The target is an exosporium leader peptide-containing protein from *Bacillus thuringiensis*, and the chain shown may be only one domain of it. The exosporium is the outermost layer of the spore in this group of bacteria.

Target sequence: MLDECLNAAVLNPNLIGPTLPSIPPFTLPTGVTGPNLSGTFIEVVQNGSNQTVTPADPFIFNSQPIASNITFNGSDTLTIIDSGTYTIGFYVGISITNTTTPIIISVSINGTTTGQRTMELDTTAGEISTTLIRNLVAGDNIQLINNSTGPLITSPSNGFQSLRLIIYRIF

The site is built mostly from β-strands. One target stretch runs from R117 to L121, a loop spans D122 to A125, and a second stretch runs from G126 to R134. Around them lie G93 to I96, the loop residues T114 to Q116, and S155 to S157. The surface is mixed: M119, L121, I128 and L132 are greasy, R117 and R134 are positive, and E120, D122 and E127 are negative.

The binder is a 69-residue miniprotein.

Starting sequence: DDDAGWDPVRVRVNIDGVEVVVEVDEANNAVIIDKDPDADVTVEVSDDEVTVTVVVDGEETVFRLRKRQ

The predicted pose of the binder on its target:
């Protein structure tokens, strides 16, 4: 029958070449196809000058964000649009002119410091970074907070990295 | 070497109530002072970086302190 001959021709690797059956449905059906693959992320940074952050105040980011599906208020607050599991990573470069010790920096969710990242630094300077995983819900507000007892001074103007916050959805 | 070691420093990490405290001394030795029993902790120390890796329920948190130049 012509239908069987057409089926045999399609199944014959010599008619299609050796590369046709080796291009499997390899990435689409086996990967995560949810919103996290469609790009839920943000990066905000602080560039251009030292920043002094008062105790209990958030750090301020001065960049245009690189973002999809997470909002930034232009200052200190990132807002989650879709509930999910997220990676949060931050970097803070503390200036050699800083005098506050210990240096204590926290990730705040809705004004709380649950899930704090705390570093006790017996000197007055350092570069602090961390990556953590958190379940977040839509409407969550995220900030980096100076949880030290005195002001912290960041330093982008001395050739060191200053401040960066990256959030992206895993699930 | 004057640049080889750390001034003594304490690193405290809290992850949703799971706490780890590490001290690093002038000889680049790290001592875990306290940790939640549910946390698996690894500490790496070099001349210019301390890395504390904490695993809780299979989720890894990496915390770094680098010397400022």
């Amino acid at each position: 029958m012509l239908d069987e001959c057409l089926n045999a021709a399609v199944l014959n690797p010599n008619l299609i070449g050796p590369t046709l059956p080796s291009i499997p449905p390899f990435t689409l059906p086996t990967g995560v196809t949810g919103p996290n693959l469609s790009g839920t992320f943000i990066e905000v940074v602080q560039n251009g000058s030292n920043q002094t952050v008062t105790p209990a105040d958030p750090f301020i980011f001065n960049s245009q964000p690189i973002a999809s599906n997470i909002t930034f208020n232009g200052s200190d607050t990132l807002t989650i649009i879709d509930s999910g599991t997220y990676t949060i990573g931050f970097y803070v470069g503390i200036s050699i002119t800083n005098t506050t010790t210990p240096i204590i920096i926290s990730v705040s969710i809705n004004g709380t410091t649950t899930g704090q990242r705390t570093m006790e630094l017996d000197t007055t300077a350092g570069e602090i970074s961390t990556t953590l995983i958190r379940n977040l819900v839509a409407g969550d507000n995220i900030q980096l907070i100076n949880n030290s007892t005195g002001p912290l001074i960041t330093s982008p103007s001395n050739g060191f990295q200053s401040l960066r916050l990256i959030i992206y959805r895993i699930f | 070497d004057d640049d080889a070691g750390w001034d003594p420093v304490r690193v405290r990490v809290n992850i949703d109530g799971v706490e780890v405290v590490v001290e690093v001394d002038e000889a680049n030795n790290a001592v875990i002072i306290d940790k939640d029993p549910d946390a698996d902790v690894t500490v790496e120390v070099s001349d210019d970086e301390v890395t504390v890796t904490v695993v809780v329920d299979g989720e890894e948190t990496v915390f770094r302190l680098r010397k400022r130049q």

Its strand 1 lies along the first target stretch and its strand 6 along the second. In strand 1, R12 forms a salt bridge with E120 and I15 packs against R117; in the loop that follows, D16 forms a salt bridge with R134. In strand 6, V62, R64 and R66 pair backbone to backbone with T131, S129 and E127, while F63 and L65 supply greasy contacts. R68, just beyond the strand, reaches G93, I94, I96, G126 and S155. All structures and changes in binding here come from a structure prediction model's scoring of the interface; nothing was measured in the lab.

## R10I

The mutation R10I, in strand 1, is computed to be neutral. In the starting design R10 only grazes the target's E120, L121 and D122, and I10 does the same. V13 gains packing on M119, without a predicted benefit. A side chain so lightly engaged probably has little to lose when its charge is removed. The starting design remains the best design so far.

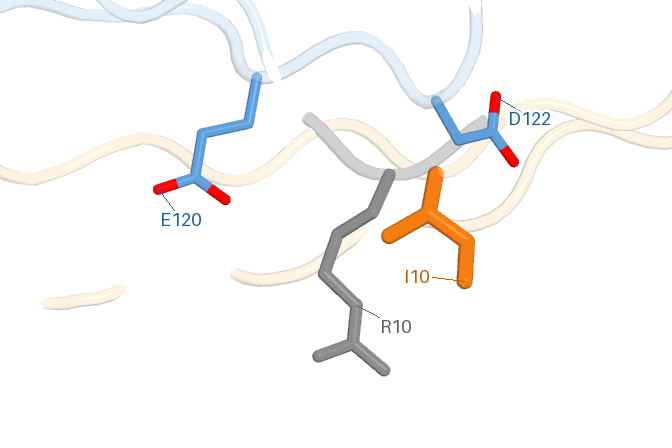
Close-up of R10I with target residues E120 and D122; the old side chain is gray, the new one orange and the target's residues blue. Here and below, any dashes link polar atoms that lie close in one sampled model; a bond that most other predictions lack is treated as absent in the text.

## V13Q/D16Y/R64K

Together, V13Q, D16Y and R64K are predicted to diminish binding sharply. Before the change, V13 sits lightly against T118, D16 forms its salt bridge with R134, and R64 pairs through its backbone with S129. The model finds no arrangement of the new design that can be trusted, so the new contacts can't be read. Tyrosine has no negative charge to offer R134, which may contribute, but the three mutations can't be separated. None is kept.

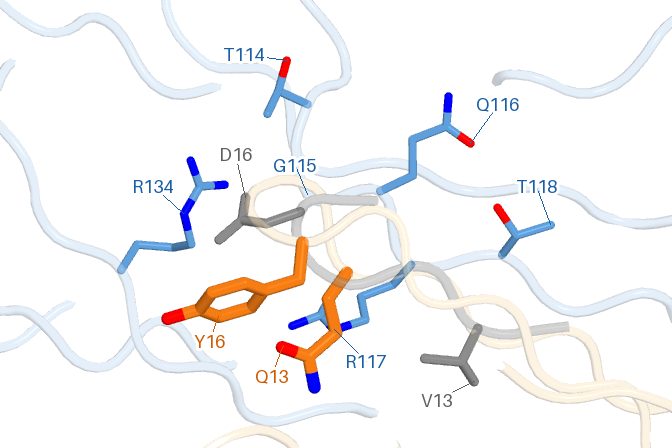
Close-up of D16Y and V13Q, with the variant laid onto the earlier design's pose and target residues T114, G115, Q116, R117, T118 and R134.

## R64F

R64F, in the middle of strand 6, is computed to be unfavorable. The backbone pairing with S129 survives, and the new ring also packs on S129. D16 picks up packing on G115. The contact list therefore grows while the prediction worsens. One plausible reason is that a large aromatic ring gains little from a small, polar serine. R64 stays.

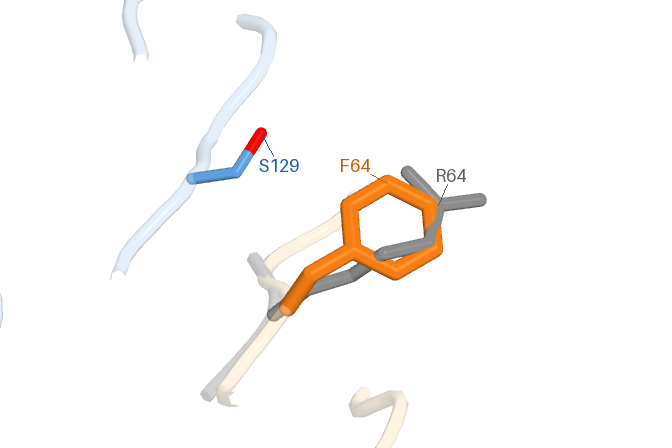
Close-up of R64F with target residue S129.

## I15E

At the end of strand 1, I15E is predicted to diminish binding. I15 packs on R117; E15 keeps that packing and adds a salt bridge to the same arginine. On charge alone this looks like a good match, so the contacts don't explain the result. It is a useful caution that a new salt bridge doesn't guarantee a better predicted interface. The isoleucine is retained.

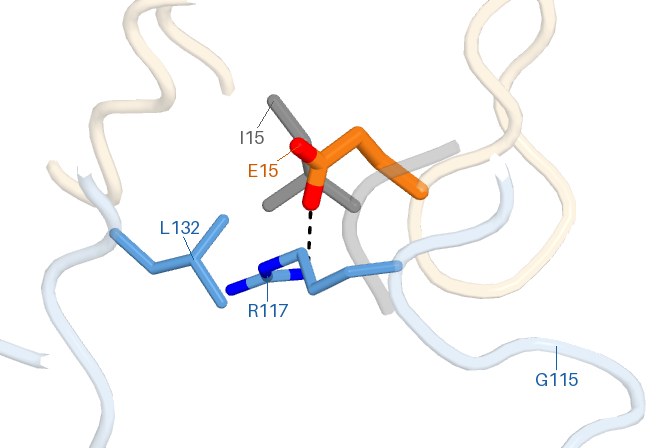
Close-up of I15E with target residues G115, R117 and L132.

## L65Y

L65Y, near the end of strand 6, is predicted to boost binding. L65 packs on L121 and G126. Y65 keeps both contacts, adds T123, and its side chain hydrogen-bonds to the backbone of A125. Nearby, R10 gains a backbone hydrogen bond to D122, V13 packs on M119, and R68 forms a salt bridge with E127. Tyrosine likely suits this spot because it is both aromatic and polar, and the surface here offers greasy and polar partners side by side. As a lone mutation, it can be credited with the gain. Y65 is carried forward in the best design so far.

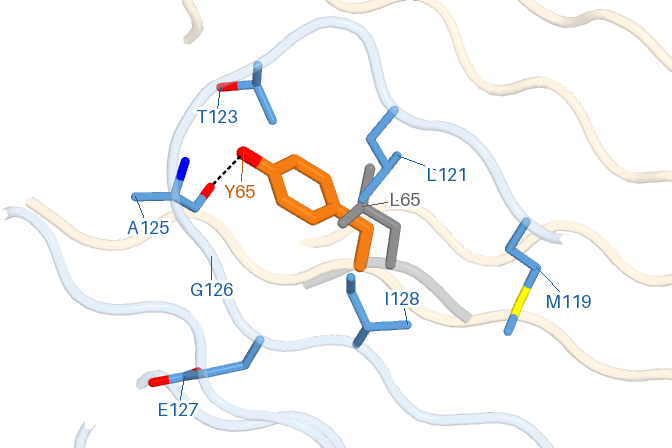
Close-up of L65Y with target residues M119, L121, T123, A125, G126, E127 and I128.

## V9A/Y65W/R66Y

The combination of V9A, Y65W and R66Y is computed to be strongly unfavorable. In the best design so far, V9 packs on T123, Y65 makes the contacts just described, and R66 pairs through its backbone with E127. The model gives no dependable placement for the new design. Tryptophan lacks tyrosine's hydroxyl, which could matter beside A125, but the mutations at 9 and 66 may be equally to blame. All three are dropped.

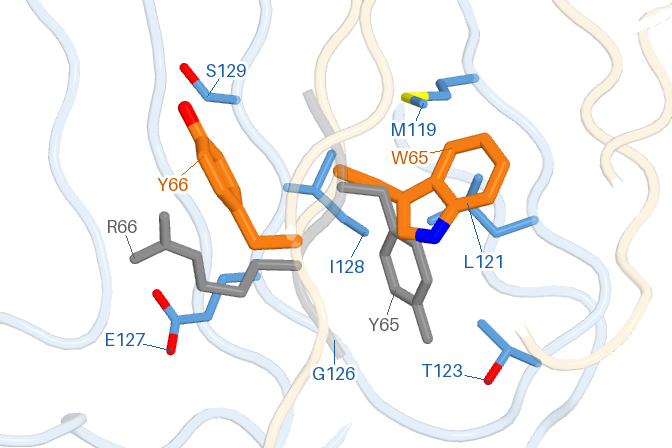
Close-up of Y65W and R66Y with target residues M119, L121, T123, G126, E127, I128 and S129.

## D16Q/Y65Q/R68M

With D16Q, Y65Q and R68M introduced together, binding is predicted to fall steeply. D16 starts with salt bridges to R117 and R134, Y65 with its packing and its bond to A125, and R68 with a salt bridge to E127 plus hydrogen bonds to I94 and S155. In the new model the binder sits differently on the target, and none of the three new residues holds a steady contact. Neither glutamine nor methionine carries a charge, so the salt bridges at 16 and 68 can't be remade, a likely part of the loss. The best design so far is unchanged.

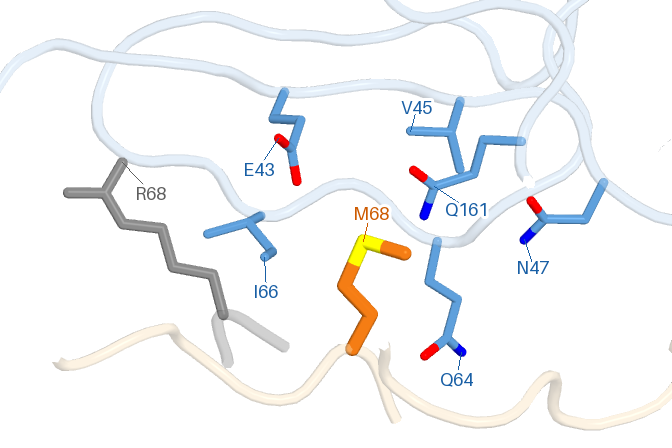
Close-up of R68M, with the old binder laid onto the new pose and target residues E43, V45, N47, Q64, I66 and Q161.

## T42R

T42R, in strand 4, is computed to make no real difference. Neither T42 nor R42 has a steady contact with the target. Elsewhere T61 gains packing on L132 while V13 loses its packing on M119. A side chain this far from the interface probably has little direct say in binding. T42 is kept.

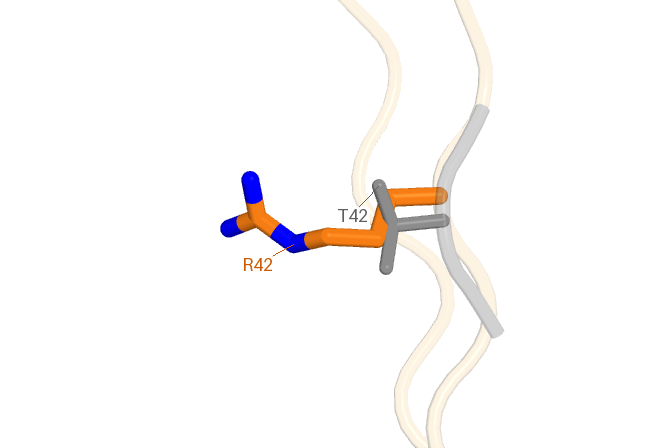
Close-up of T42R, with no target residue close enough to be drawn.

## V11I/V62I/R64K

The trio V11I, V62I and R64K is computed to be favorable. I11 packs on L121 as V11 did, and I62 keeps the backbone pairing with T131. K64 keeps its backbone pairing with S129 but gives up R64's packing on P21 and hydrogen bond to S22. D16 gains a hydrogen bond from its side chain to the backbone of G115. The isoleucines may help by being slightly greasier than valine, though the contacts don't show which mutation matters. All three join Y65 in the best design so far.

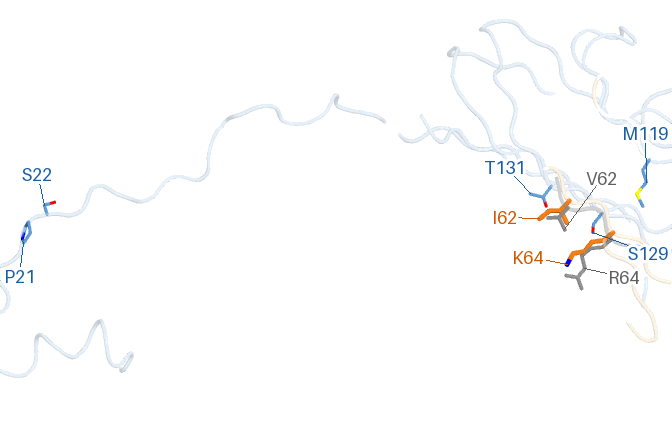
Close-up of R64K and V62I with target residues P21, S22, M119, S129 and T131.

## V9I

Made alone, V9I is predicted to leave binding about where it was. V9 packs on T123; the larger I9 reaches L121 as well, and Y65 packs on G126. Isoleucine's extra bulk plausibly explains the added contact, but the contact brings no clear predicted gain. V9 stays in place.

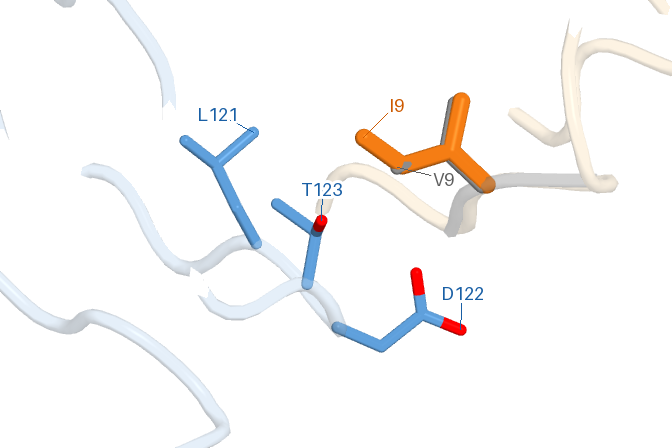
Close-up of V9I with target residues L121, D122 and T123.

## R66T

R66T, in strand 6, is computed to be neutral. R66 pairs through its backbone with E127 and also packs on it. T66 keeps the pairing and loses the packing, while Y65 packs on G126. The arginine's charge may be dispensable here because R68 already forms a salt bridge with E127. R66 is kept.

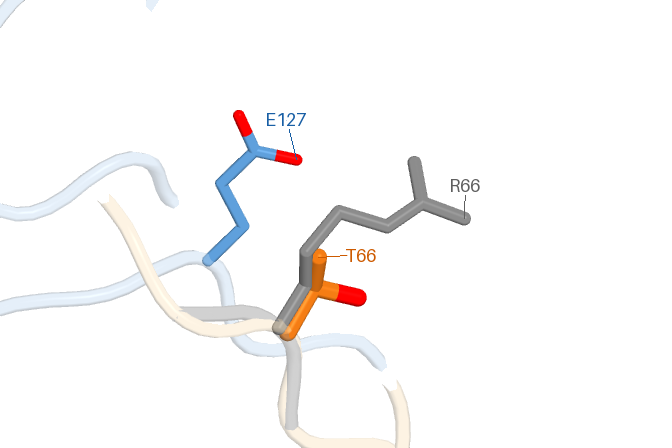
Close-up of R66T with target residue E127.

## D16T/K64F/R66Q

D16T, K64F and R66Q together are predicted to weaken binding greatly. The best design so far has D16 bridging to R117 and R134 and bonding to G115, with K64 and R66 paired through their backbones to S129 and E127. No reliable arrangement emerges for the new design. Threonine can't replace aspartate's charge opposite two arginines, a probable weakness, but the fault can't be pinned on one mutation. None is carried forward.

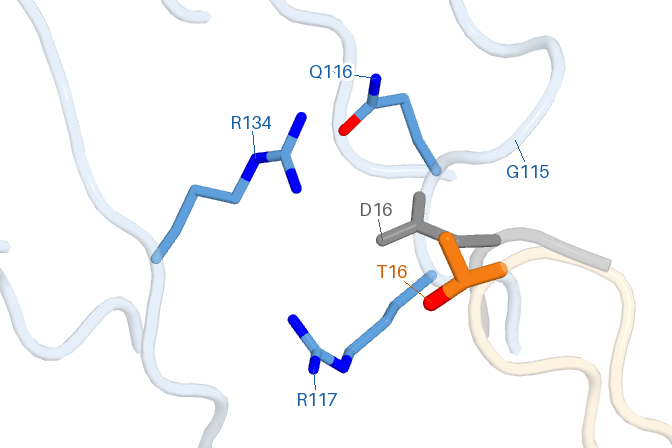
Close-up of D16T with target residues G115, Q116, R117 and R134.

## R10Y/D16K/R68W

The design carrying R10Y, D16K and R68W is computed to be strongly unfavorable. R10 begins with backbone bonds to D122, and D16 and R68 with their salt bridges and hydrogen bonds. The binder shifts to another position, where Y10 bonds through its backbone to T130 and T131, W68 packs on R117, and K16 has no steady partner. Lysine puts a positive charge where R117 and R134 are already positive, so repulsion is a reasonable suspicion. The best design so far stands.

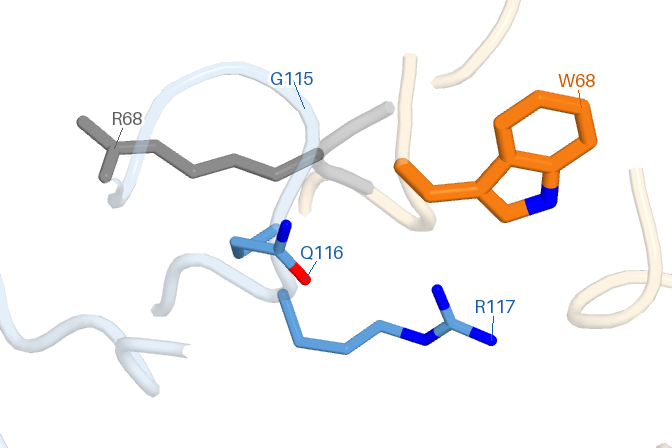
Close-up of R68W, with the old binder laid onto the new pose and target residues G115, Q116 and R117.

## V9G/D16S/E59F

V9G, D16S and E59F, taken together, are predicted to diminish binding. G9 loses V9's packing on T123. S16 gives up the salt bridges to R117 and R134 and instead bonds to T118, while F59 packs on I133, which E59 only brushes. The binder again settles differently. Serine is polar but uncharged, so it can't answer the two arginines as aspartate does; how much of the loss this explains is unclear. All three are discarded.

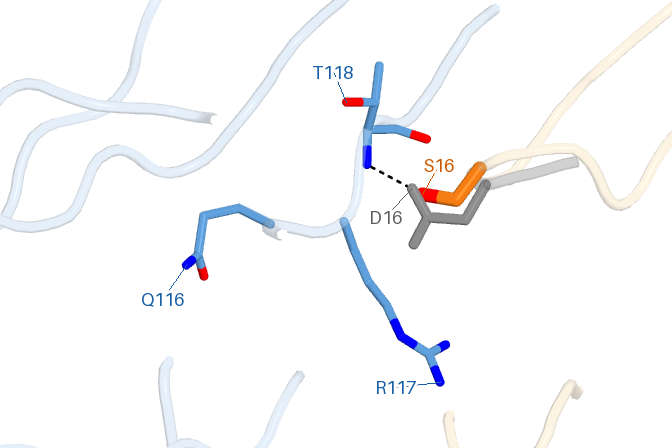
Close-up of D16S, with the old binder laid onto the new pose and target residues Q116, R117 and T118.

## V9I/R10K/N28G

The set V9I, R10K and N28G is predicted to boost binding. I9 packs on L121 and T123, as it does when made alone. K10 keeps the backbone bonds to D122 but loses R10's packing there, and position 28, in strand 3, has no steady target contact before or after. Y65 packs on G126. Since V9I alone is neutral, it seems unlikely to account for the gain by itself, and the contacts don't show what does. The three mutations enter the best design so far.

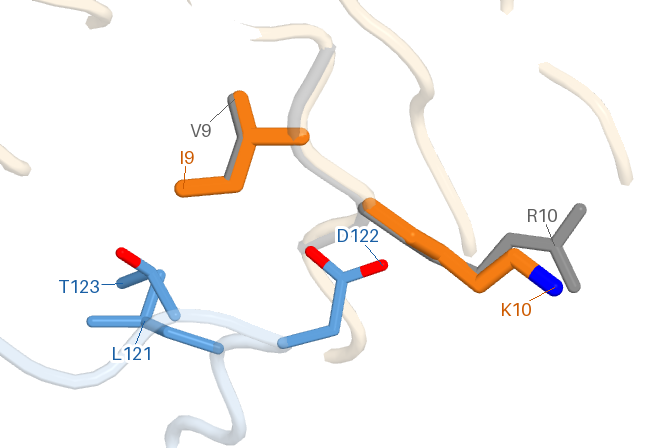
Close-up of R10K and V9I with target residues L121, D122 and T123.

## V52I

V52I, in strand 5, is computed to have little effect. Neither side chain holds a steady contact with the target, and no other contact changes. Valine and isoleucine are also close in character, so a small effect is unsurprising. V52 remains.

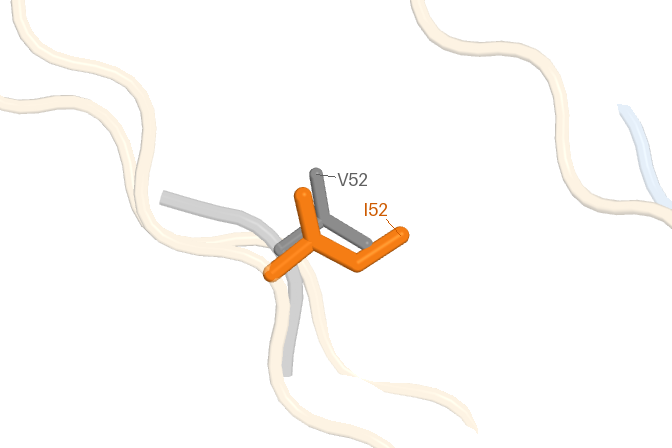
Close-up of V52I, with no target residue close enough to be drawn.

## I9N/E60V/K64F

Combining I9N, E60V and K64F is predicted to cut binding heavily. N9 loses I9's packing on L121 and T123 and merely skims D122. V60 gains backbone pairing with I133, and F64 keeps its pairing with S129 while packing on it. K10 loses a backbone bond to D122, and D16 loses its backbone pairing with Q116. Polar asparagine is probably a poor substitute for a greasy side chain beside L121, though the three effects can't be told apart. The previous residues are kept.

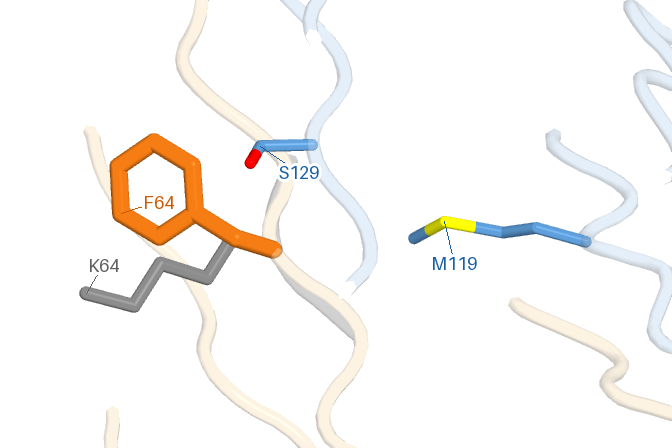
Close-up of K64F with target residues M119 and S129.

## R12K/E23V/T61S

R12K, E23V and T61S together are computed to be neutral. K12 keeps the backbone pairing and packing with E120 but not the salt bridge. Position 23 has no steady target contact either way. S61 loses T61's packing on L132, while F63 gains it; D16 loses its backbone pairing with Q116. The swap of partners at L132 may help the changes balance out. None is adopted.

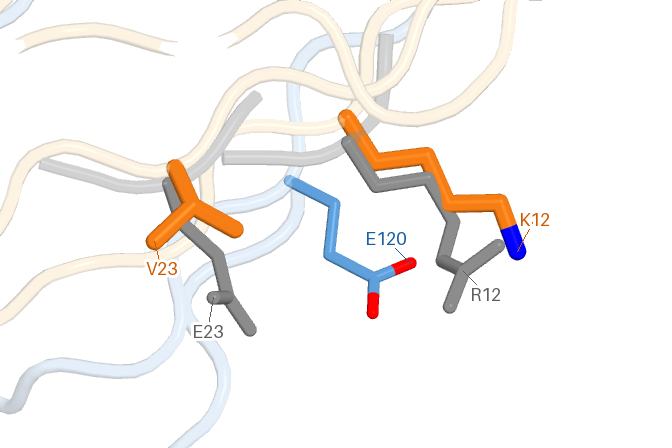
Close-up of R12K and E23V with target residue E120.

## The overall best

The overall best design carries V9I, R10K, V11I, N28G, V62I, R64K and L65Y, and is predicted to bind far better than the start.

Final sequence: DDDAGWDPIKIRVNIDGVEVVVEVDEAGNAVIIDKDPDADVTVEVSDDEVTVTVVVDGEETIFKYRKRQ

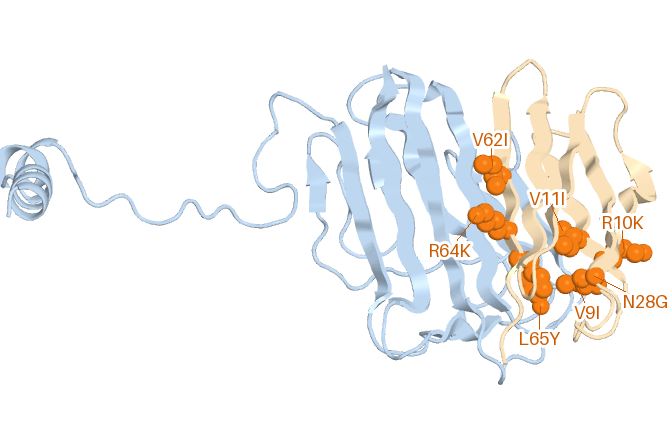
The whole final complex, with the target pale blue, the binder pale orange, and the side chains that differ from the start shown as orange spheres.

## What this target wants from a binder

The predictions favor two binder strands paired through their backbones with the target: positions 10, 12 and 14 with D122, E120 and T118, and positions 62, 64 and 66 with T131, S129 and E127.

Position 65 offers the clearest lesson: tyrosine beats leucine on its own, pairing greasy contact with a hydrogen bond to A125. Position 16 appears to want aspartate, facing R117 and R134. Every design that replaces it is predicted to be worse, but always alongside other mutations. Arginine at 68, which reaches E127, I94 and S155, carries the same support and the same doubt.

Greasy side chains suit positions 9, 11 and 15, near L121, T123 and R117. At 9, valine and isoleucine score alike, while alanine, glycine and asparagine appear only in losing combinations. At 15, glutamate is unfavorable even with a salt bridge. At 64, lysine is present in the best design, whereas phenylalanine is unfavorable alone and in both combinations that include it. Position 66 is more forgiving, since threonine is tolerated there.

The predictions advise against giving up the negative charge opposite the two arginines, placing an aromatic ring over S129, or judging a mutation by its number of contacts alone.